Our starting design is a nanobody modelled against a DUF2969 domain-containing protein from Vagococcus elongatus. All structures and changes in binding here are computed, and none has been checked by experiment.

The target: MNEKEQAKVNKMSKNKNTNKNTEIEVKEFEINKEGKLIPCYELKVGKKIIGTLEETEPKKISVIMDGETAMVVKTVEEGIEAVIRQWNLFQ

The starting nanobody, numbered sequentially rather than by an antibody scheme: QVQLVESGGGLVQPGGSLRLSCVDSRSILSGTSMNWYRQAPGKERELVAALFPGGYLVYADSVKGRFTISRDNAKNTVYLQMRDLKPEDTAVYYCNLGLYDTGGKSPWGQGTQVTVSS

Predicted structure:
């Protein structure tokens, strides 16, 4: 049996799975910090929370991963990309 | 020198469908996020849908289940398929590339007008 042919077949199956689109669910909510309502965004893949964004001021969004502020970005889209990039690196 | 051209807008009745196109005549679309925004009169531009590297999709709650973003790499084109259109979807729609790693953003195009009216 040719092991390269077996590996090629397995690789094609995994490529089919890796080409599948994945929806990121974004749940908006607010938290109360010292009387101020802060817009927040929870990011999920399936049932797993992969990151949270907190918009403390216009154009100041804290990106929270693993319970820590990892960076501050200017837009929600930029924050989503940052979370996705880190999620991809650790999968 | 990325130039994005939006097309596919028009006048449609409530419940109708449109497919918007975003063509990048000079760039490879892989490795960047592809975003659709809209701006209604008197409102700020808002994110509608986005396709991130790795096949990750995001939709605004107001369009979830009705709009679908997709990509045709052979044509350097990103689509926004809109179904069950409502008067609230009336806006100018823009596409944009997110170049977050390099610190740049693609310039805004002229957009394409979508009007949902009976």
């Amino acid at each position: 049996m040719n092991e390269k042919e077996q590996a090629k077949v397995n690789k094609m199956s995994k490529n089919k799975n890796t080409n599948k689109n994945t929806e990121i669910e974004v749940k908006e909510f607010e938290i109360n910090k010292e009387g101020k309502l802060i817009p927040c965004y929870e990011l999920k893949v399936g049932k797993k929370i992969i990151g949270t964004l907190e918009e403390t001021e216009p154009k100041k969004i804290s990106v929270i991963m693993d319970g820590e502020t990892a960076m501050v970005v200017k837009t929600v889209e930029e924050g989503i990309e940052a979370v996705i990039r880190q999620w991809n690196l650790f999968q | 020198q990325v130039q994005l051209v939006e097309s596919g807008g028009g006048l449609v009745q409530p419940g109708g469908s449109l497919r918007l196109s975003c063509v990048d005549s000079r760039s490879i679309l892989s490795g960047t996020s592809m975003n659709w925004y809209r701006q209604a009169p008197g409102k700020e531009r808002e994110l509608v849908a986005a396709l991130f590297p790795g096949g990750y999709l995001v939709y605004a709650d107001s369009v979830k289940g009705r709009f679908t973003i997709s990509r045709d790499n052979a044509k350097n084109t990103v689509y926004l398929q809109m179904r069950d259109l409502k008067p609230e979807d009336t806006a100018v729609y823009y596409c944009n590339l997110g170049l977050y790693d390099t610190g740049g953003k693609s310039p805004w195009g002229q957009g394409t007008q979508v009007t949902v009216s009976s």

The binder's CDR2 loop lies along a target strand, with Gly55 and Leu57 making backbone hydrogen bonds and Val58 resting on target Ile24. Binder Phe52 and Tyr56 reach a neighbouring helix, where the target's Ile80, Ile84 and Trp87 offer a hydrophobic surface. Around these, binder Leu47 and Tyr100 meet the helix's glutamates, and Lys64 forms a salt bridge with target Glu23. This is our current lead, and each trial mutates whichever design holds that place.

## Trial 1

We begin in CDR2 with Gly55Phe, Tyr56Trp and Leu57Thr. Gly55 and Leu57 bond to the strand's backbone, while Tyr56 lies between strand and helix, hydrogen-bonding to target Asn88. With these mutations, predicted affinity falls. No reliable pose emerges, though added bulk may crowd the strand pairing.

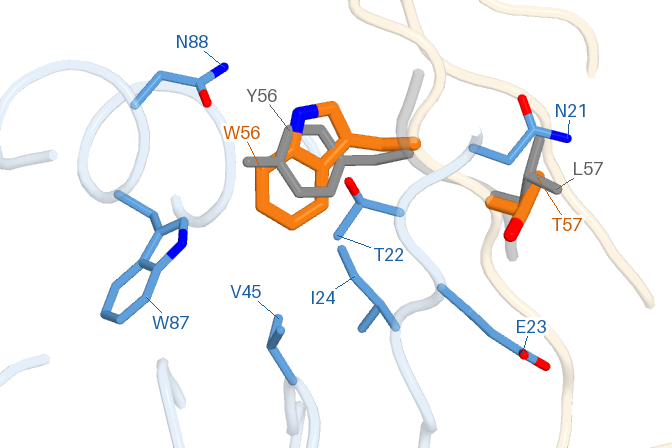
Tyr56Trp and Leu57Thr near target Thr22, Ile24 and Trp87, with old side chains gray, new ones orange and target residues blue. Each close-up shows one of several predicted models, with close polar atoms joined by dashes; a bond that most other predictions lack is treated as absent in the text.

## Trial 2

Phe52Tyr adds a hydroxyl beside target Ile80, Glu81 and Ile84, and Tyr56Phe removes the one at Asn88. Predicted binding rises, and this becomes the current lead. Phe56 keeps its packing, so the lost hydrogen bond seems dispensable. Tyr52 leaves Ile80, binder Asn35 bonds to target Glu77, and the backbones of binder Leu99 and Tyr100 bond to Glu81. These new bonds may explain the gain.

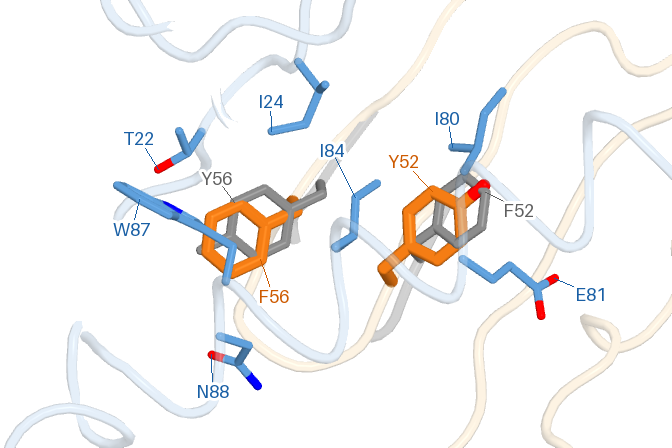
Tyr56Phe and Phe52Tyr with target Ile24, Glu81, Ile84 and Trp87.

## Trial 3

Next come Tyr52Ser, Tyr59Lys and Leu99Asn. Tyr52 rests on the helix, Tyr59 on target Glu23, and Leu99 on Glu77 and Glu78. This variant is predicted to bind far more loosely than the current lead. Its placement is uncertain, but smaller or more polar side chains plausibly give up too much packing.

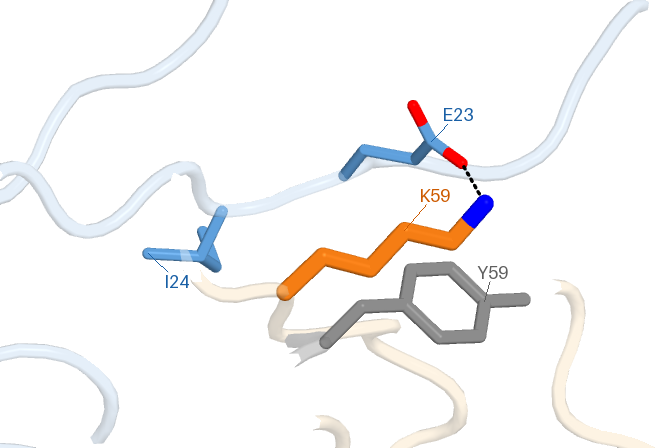
Tyr59Lys beside target Glu23 and Ile24.

## Trial 4

Now take Asn35Lys, Tyr52Asn and Val58Tyr. Asn35 bonds to target Glu77, Tyr52 touches Glu81 and Ile84, and Val58 sits against Ile24 and Val26. The variant may well bind much less tightly, by prediction. Without a dependable pose, we can only suspect the missing ring at 52 or crowding at 58.

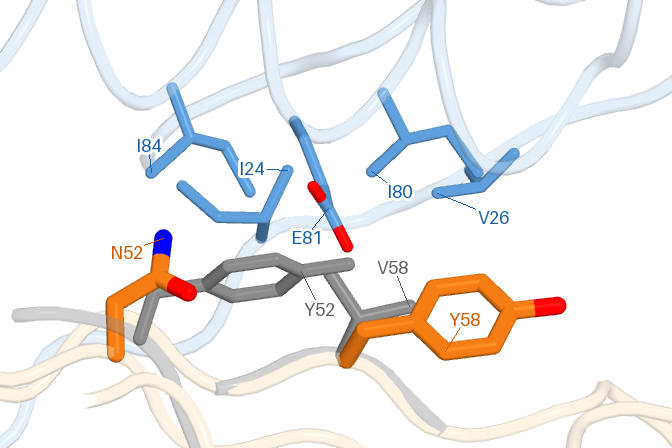
Tyr52Asn and Val58Tyr, overlaid on the earlier pose, with target Ile24, Val26 and Ile84.

## Trial 5

Tyr52Phe changes the ring on the helix, Gly55Asp a residue bonded to target Thr22, and Leu99Val one leaning on Glu77 and Glu78. Together they leave the predicted hold looser. Phe52 regains target Ile80 and Asp55 keeps its backbone bond, but Val99 only grazes Glu78. The hydrogen bonds gained in trial 2 disappear, which may account for the drop.

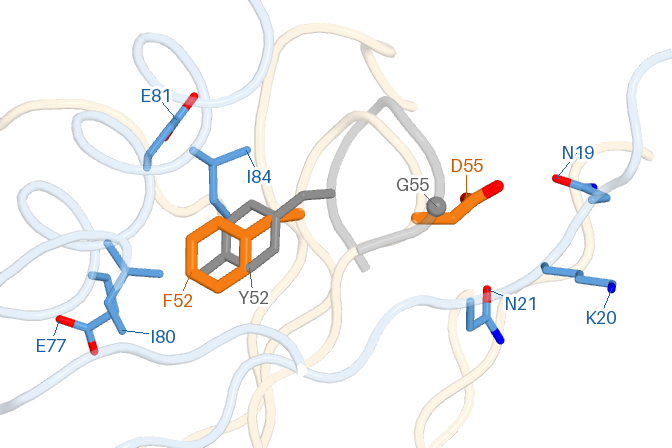
Tyr52Phe and Gly55Asp with target Asn21, Ile80 and Ile84.

## Trial 6

Gly55Trp and Tyr59His alter residues that meet the strand at target Thr22 and Glu23. With them, computed affinity falls sharply. The complex cannot be placed reliably. Glycine permits turns that other residues strain to make, so its loss is one possible cause.

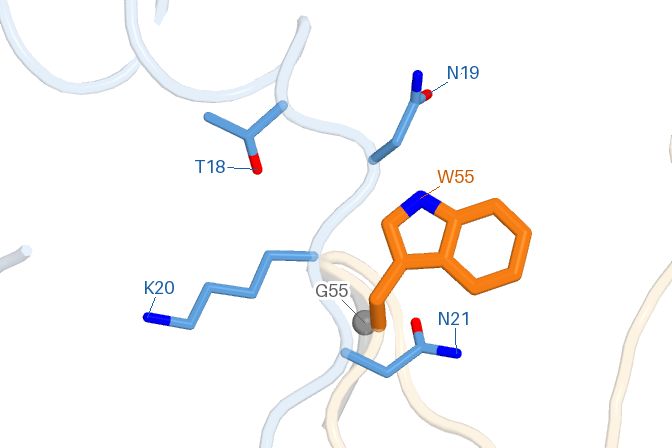
Gly55Trp, overlaid on the earlier pose, near target Lys20 and Asn21.

## Trial 7

Gly55Asn changes that glycine again, and Phe56Glu replaces the ring touching target Ile24, Ile84 and Trp87. Predicted binding drops steeply. There is no trustworthy pose, but burying a carboxylate among those hydrophobic residues would probably be costly.

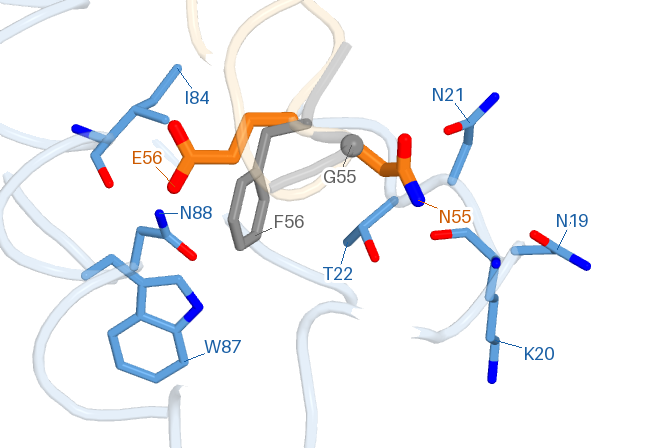
Phe56Glu and Gly55Asn, overlaid on the earlier pose, with target Thr22, Ile84 and Trp87.

## Trial 8

Here we have Tyr59Pro, Leu99Met and Tyr100Asn. Tyr59 touches target Glu23, both CDR3 residues bond to Glu81, and Tyr100 also covers Ala82 and Arg85. The binder is expected to attach far more loosely. No convincing pose results; proline, lacking a backbone NH, could disturb the binder's strand.

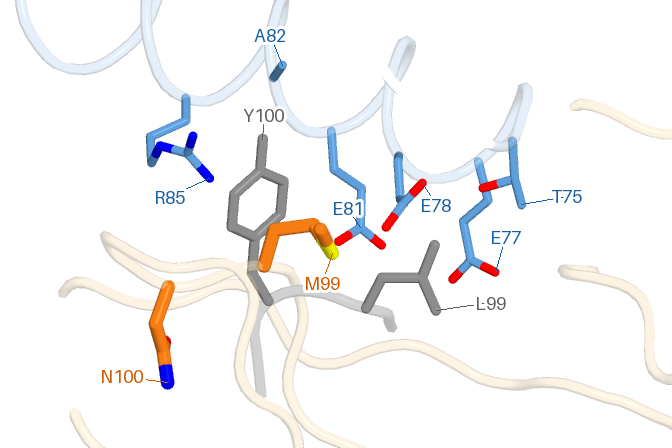
Tyr100Asn and Leu99Met with target Glu78, Glu81 and Arg85.

## Trial 9

Leu99Tyr and Tyr100Gln revisit the pair lying along the helix from target Glu77 to Arg85. The computation suggests this variant may well bind about as tightly as the current lead, which stays. Packing against Glu77 and Ala82 goes, but both backbone bonds to Glu81 survive. Perhaps the backbone matters more here than the side chains.

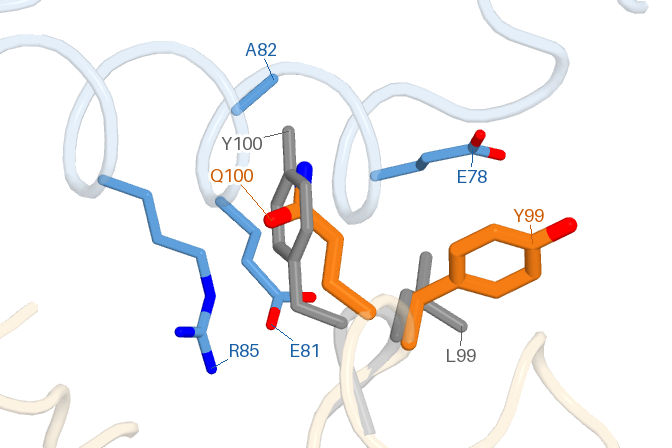
Tyr100Gln and Leu99Tyr, with the old binder overlaid on the new pose, beside target Glu81 and Arg85.

## Trial 10

Gly98Ser changes a residue that just brushes target Glu81, and Lys105Ile one with no lasting target contact. They leave the modelled hold looser. Neither gains a contact, while the hydrogen bonds from binder Asn35, Leu99 and Tyr100 vanish. A change in CDR3's shape could be responsible.

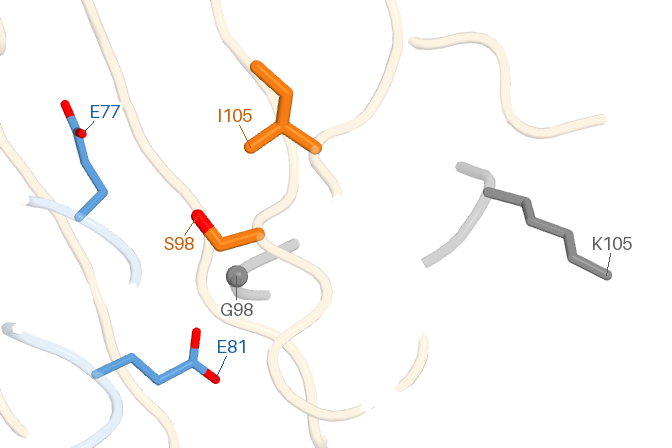
Gly98Ser and Lys105Ile with target Glu77 and Glu81.

## Trial 11

Val58Trp enlarges the residue against target Ile24 and Val26, and Tyr100Arg puts a positive charge where the ring meets Glu81 and Arg85. With this pair, predicted affinity falls. The pose is unresolved, though, as in trial 4, a large ring may not fit at 58.

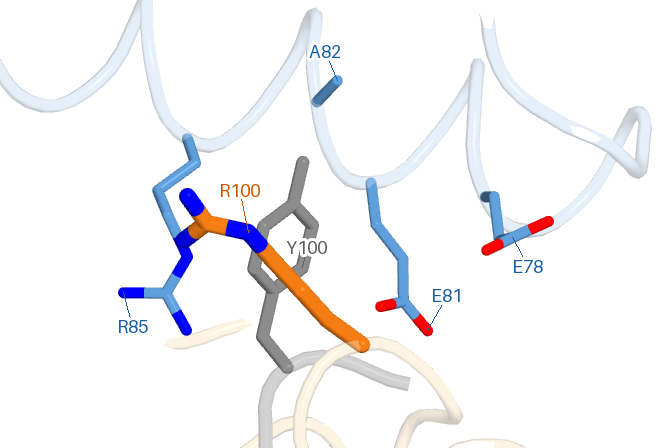
Tyr100Arg, overlaid on the earlier pose, near target Glu81 and Arg85.

## Trial 12

Tyr52Phe, at target Glu81 and Ile84, now comes with Asp101Gly and Lys105Gln, where neither old residue steadily touches the target. Computed binding rises, giving us a new current lead.

The pose shifts. Phe52 also reaches target Glu77 and Ile80, Gln105 touches Thr75 and bonds to Glu77, and binder Leu57 and Val58 gain packing. This apparently outweighs losing the hydrogen bonds from trial 2 and bringing binder Glu46 near target Glu28. Removing Asp101's charge may also suit the acidic helix.

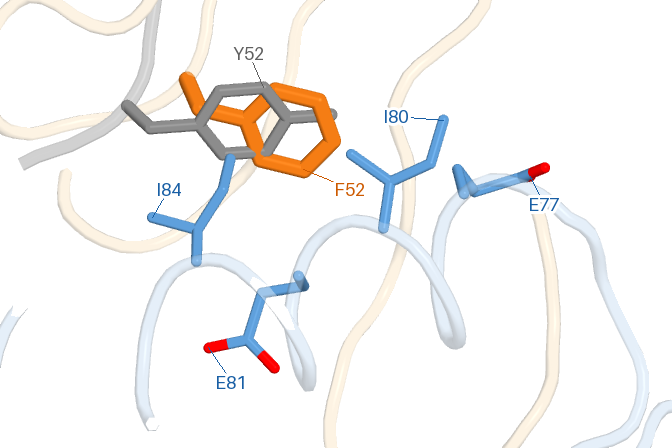
Tyr52Phe with target Glu77, Ile80, Glu81 and Ile84.

## Trial 13

Phe52Tyr and Phe56Tyr add hydroxyls to both rings at target Ile84, while Tyr100Pro replaces a residue now only skimming Arg85. This binder is predicted to bind far more loosely. The pose moves: Tyr56 keeps the same partners, but Tyr52 leaves target Glu77 and the extra packing by binder Leu57 and Val58 goes, possibly explaining the loss.

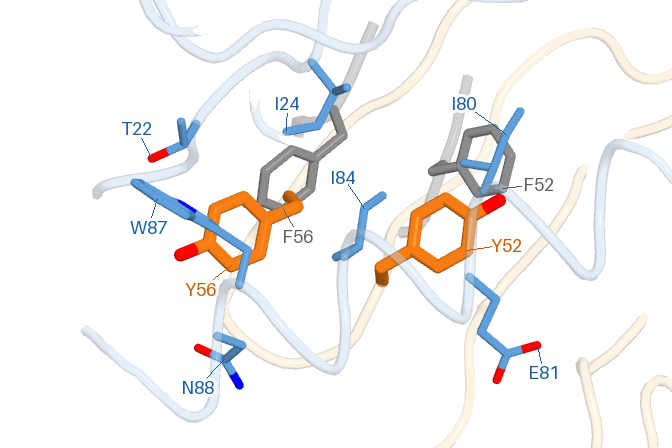
Phe56Tyr and Phe52Tyr with target Ile24, Ile80, Ile84 and Trp87.

## Trial 14

Consider Ser33Arg, Leu57Met and Gly103Asn. Ser33 and Gly103 lightly touch the target near Glu77, while Leu57 pairs with the strand and rests on Asn21 and Glu23. The variant may well bind much less tightly, according to the prediction. With no settled pose, the cause stays open.

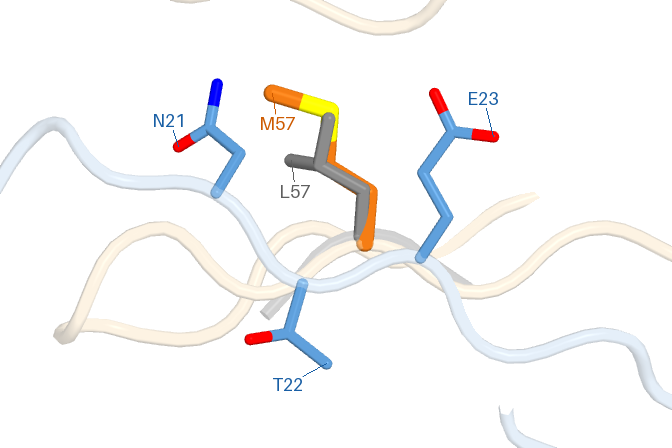
Leu57Met, overlaid on the earlier pose, with target Asn21, Thr22 and Glu23.

## Trial 15

Ser33Pro, Gly55Asp and Tyr59Ser change residues at target Glu77, Thr22 and Glu23 respectively; Tyr59 now also makes backbone bonds to Ile24 and Val26. The mutations leave the predicted hold much looser. These strand bonds persist, but Ser59 loses Glu23, Pro33 makes no steady contact, and binder Phe52 and Gln105 shed some packing. Backbone pairing alone seems insufficient.

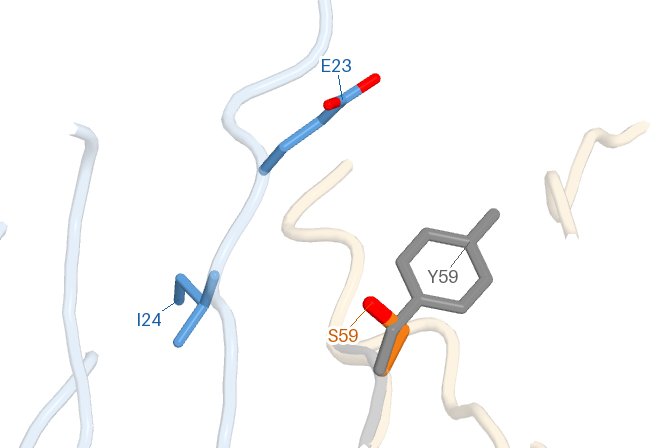
Tyr59Ser beside target Glu23 and Ile24.

## Trial 16

Phe52Tyr and Tyr100Pro return without the change at 56, again replacing a ring on the helix and a faint contact with target Arg85. With just these, predicted affinity falls sharply. Pro100 grazes Glu81, and the same packing is lost as in trial 13, so Phe56Tyr is not needed for that decline.

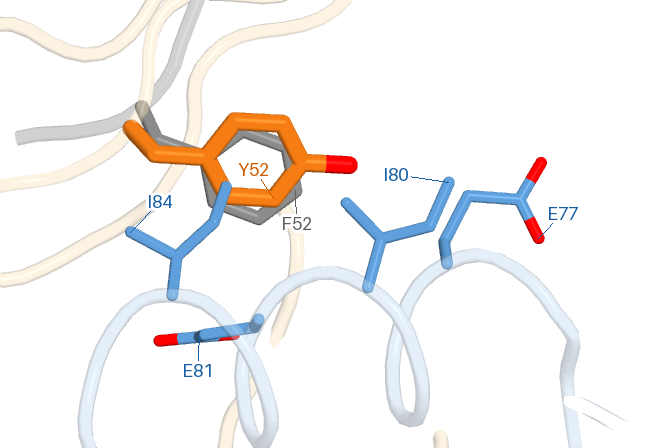
Phe52Tyr with target Glu77, Ile80, Glu81 and Ile84.

## Trial 17

Gly55Leu and Tyr59Arg change residues paired with the strand, and Gly103Lys one brushing target Lys74, Thr75 and Glu78. Modelled binding drops a long way. Arg59 forms a salt bridge with target Glu23 and Leu55 touches Asn21, but Lys103 finds no steady partner. Binder Phe56 loses target Ile24 and Gln105 loses Thr75, and an exposed salt bridge may be poor compensation.

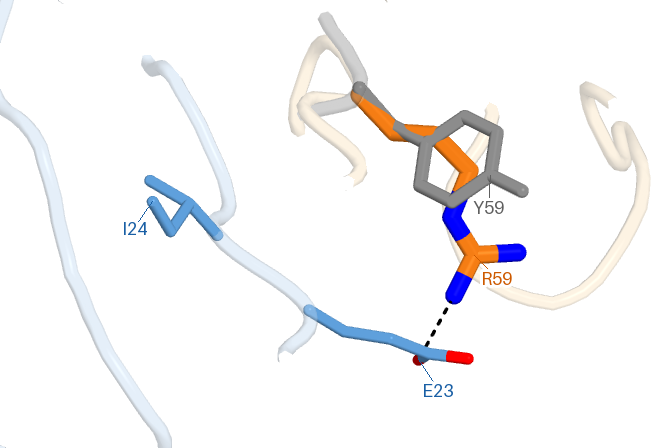
Tyr59Arg beside target Glu23 and Ile24.

## Trial 18

Ser33Ile, at a residue lightly touching target Glu77, joins Phe52Tyr and Tyr100Pro on the helix. This binder is predicted to bind more tightly and becomes the current lead. Binder Gly101 gains a backbone bond to target Glu81, although Val58 and Gln105 lose some packing.

Only Ser33Ile separates this from trial 16, so it makes the difference in this combination. Ile33 merely brushes Glu81, so it may work indirectly, by positioning CDR3.

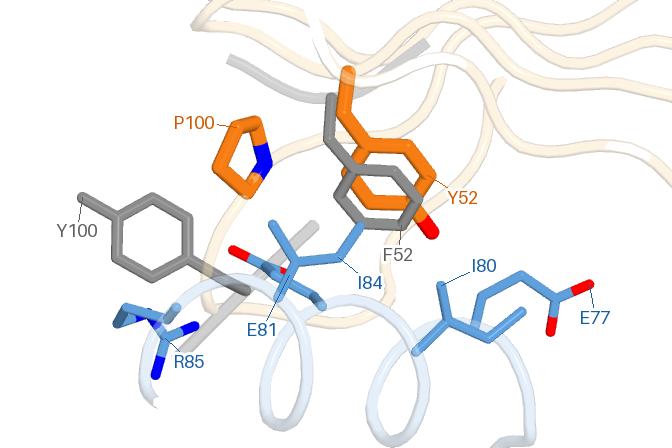
Phe52Tyr and Tyr100Pro with target Ile80, Glu81, Ile84 and Arg85.

## Trial 19

Thr32Tyr, Met34Pro and Ser106Thr all replace residues without steady target contacts. The variant may well bind as tightly as the current lead, by prediction, and is not carried forward. The new side chains also stay clear of the target, probably explaining the similar result, though binder Tyr37 loses its packing against target Glu77.

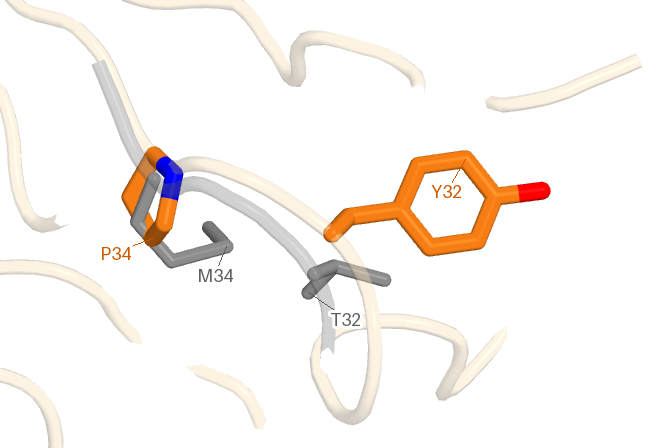
Thr32Tyr and Met34Pro, with no target residue close enough to draw.

## What the target wants

The best design overall comes from trial 18: QVQLVESGGGLVQPGGSLRLSCVDSRSILSGTIMNWYRQAPGKERELVAALYPGGFLVYADSVKGRFTISRDNAKNTVYLQMRDLKPEDTAVYYCNLGLPGTGGQSPWGQGTQVTVSS

It carries Ser33Ile, Phe52Tyr, Tyr56Phe, Tyr100Pro, Asp101Gly and Lys105Gln. Its interface is confidently modelled, and it is predicted to bind far better than the start.

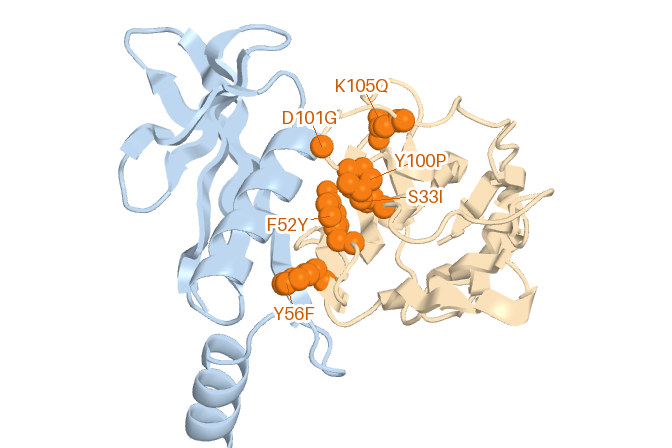
The final complex, with the target pale blue, the binder pale orange and side chains that differ from the start as orange spheres.

The predictions favor a binder that pairs its backbone with the target's strand at Thr22, Ile24 and Val26, through Gly55, Leu57, Tyr59 and Asp61. They favor aromatic rings on the hydrophobic patch: phenylalanine at 56, against target Ile24, Ile84 and Trp87, and phenylalanine or tyrosine at 52, depending on the other mutations. Compact Val58 completes that packing.

At the acidic helix, they favor neutral hydrogen-bond donors, here binder Tyr37 for target Glu77 and the Gly101 backbone for Glu81, with isoleucine at 33 when Tyr52 and Pro100 are present. The predictions discourage replacing Gly55, Leu57 or Tyr59, enlarging Val58, or losing either ring at 52 and 56, though each was tested only alongside other mutations. Nor do they favor simply adding lysine or arginine to meet the glutamates: every variant that does so is predicted to bind more weakly.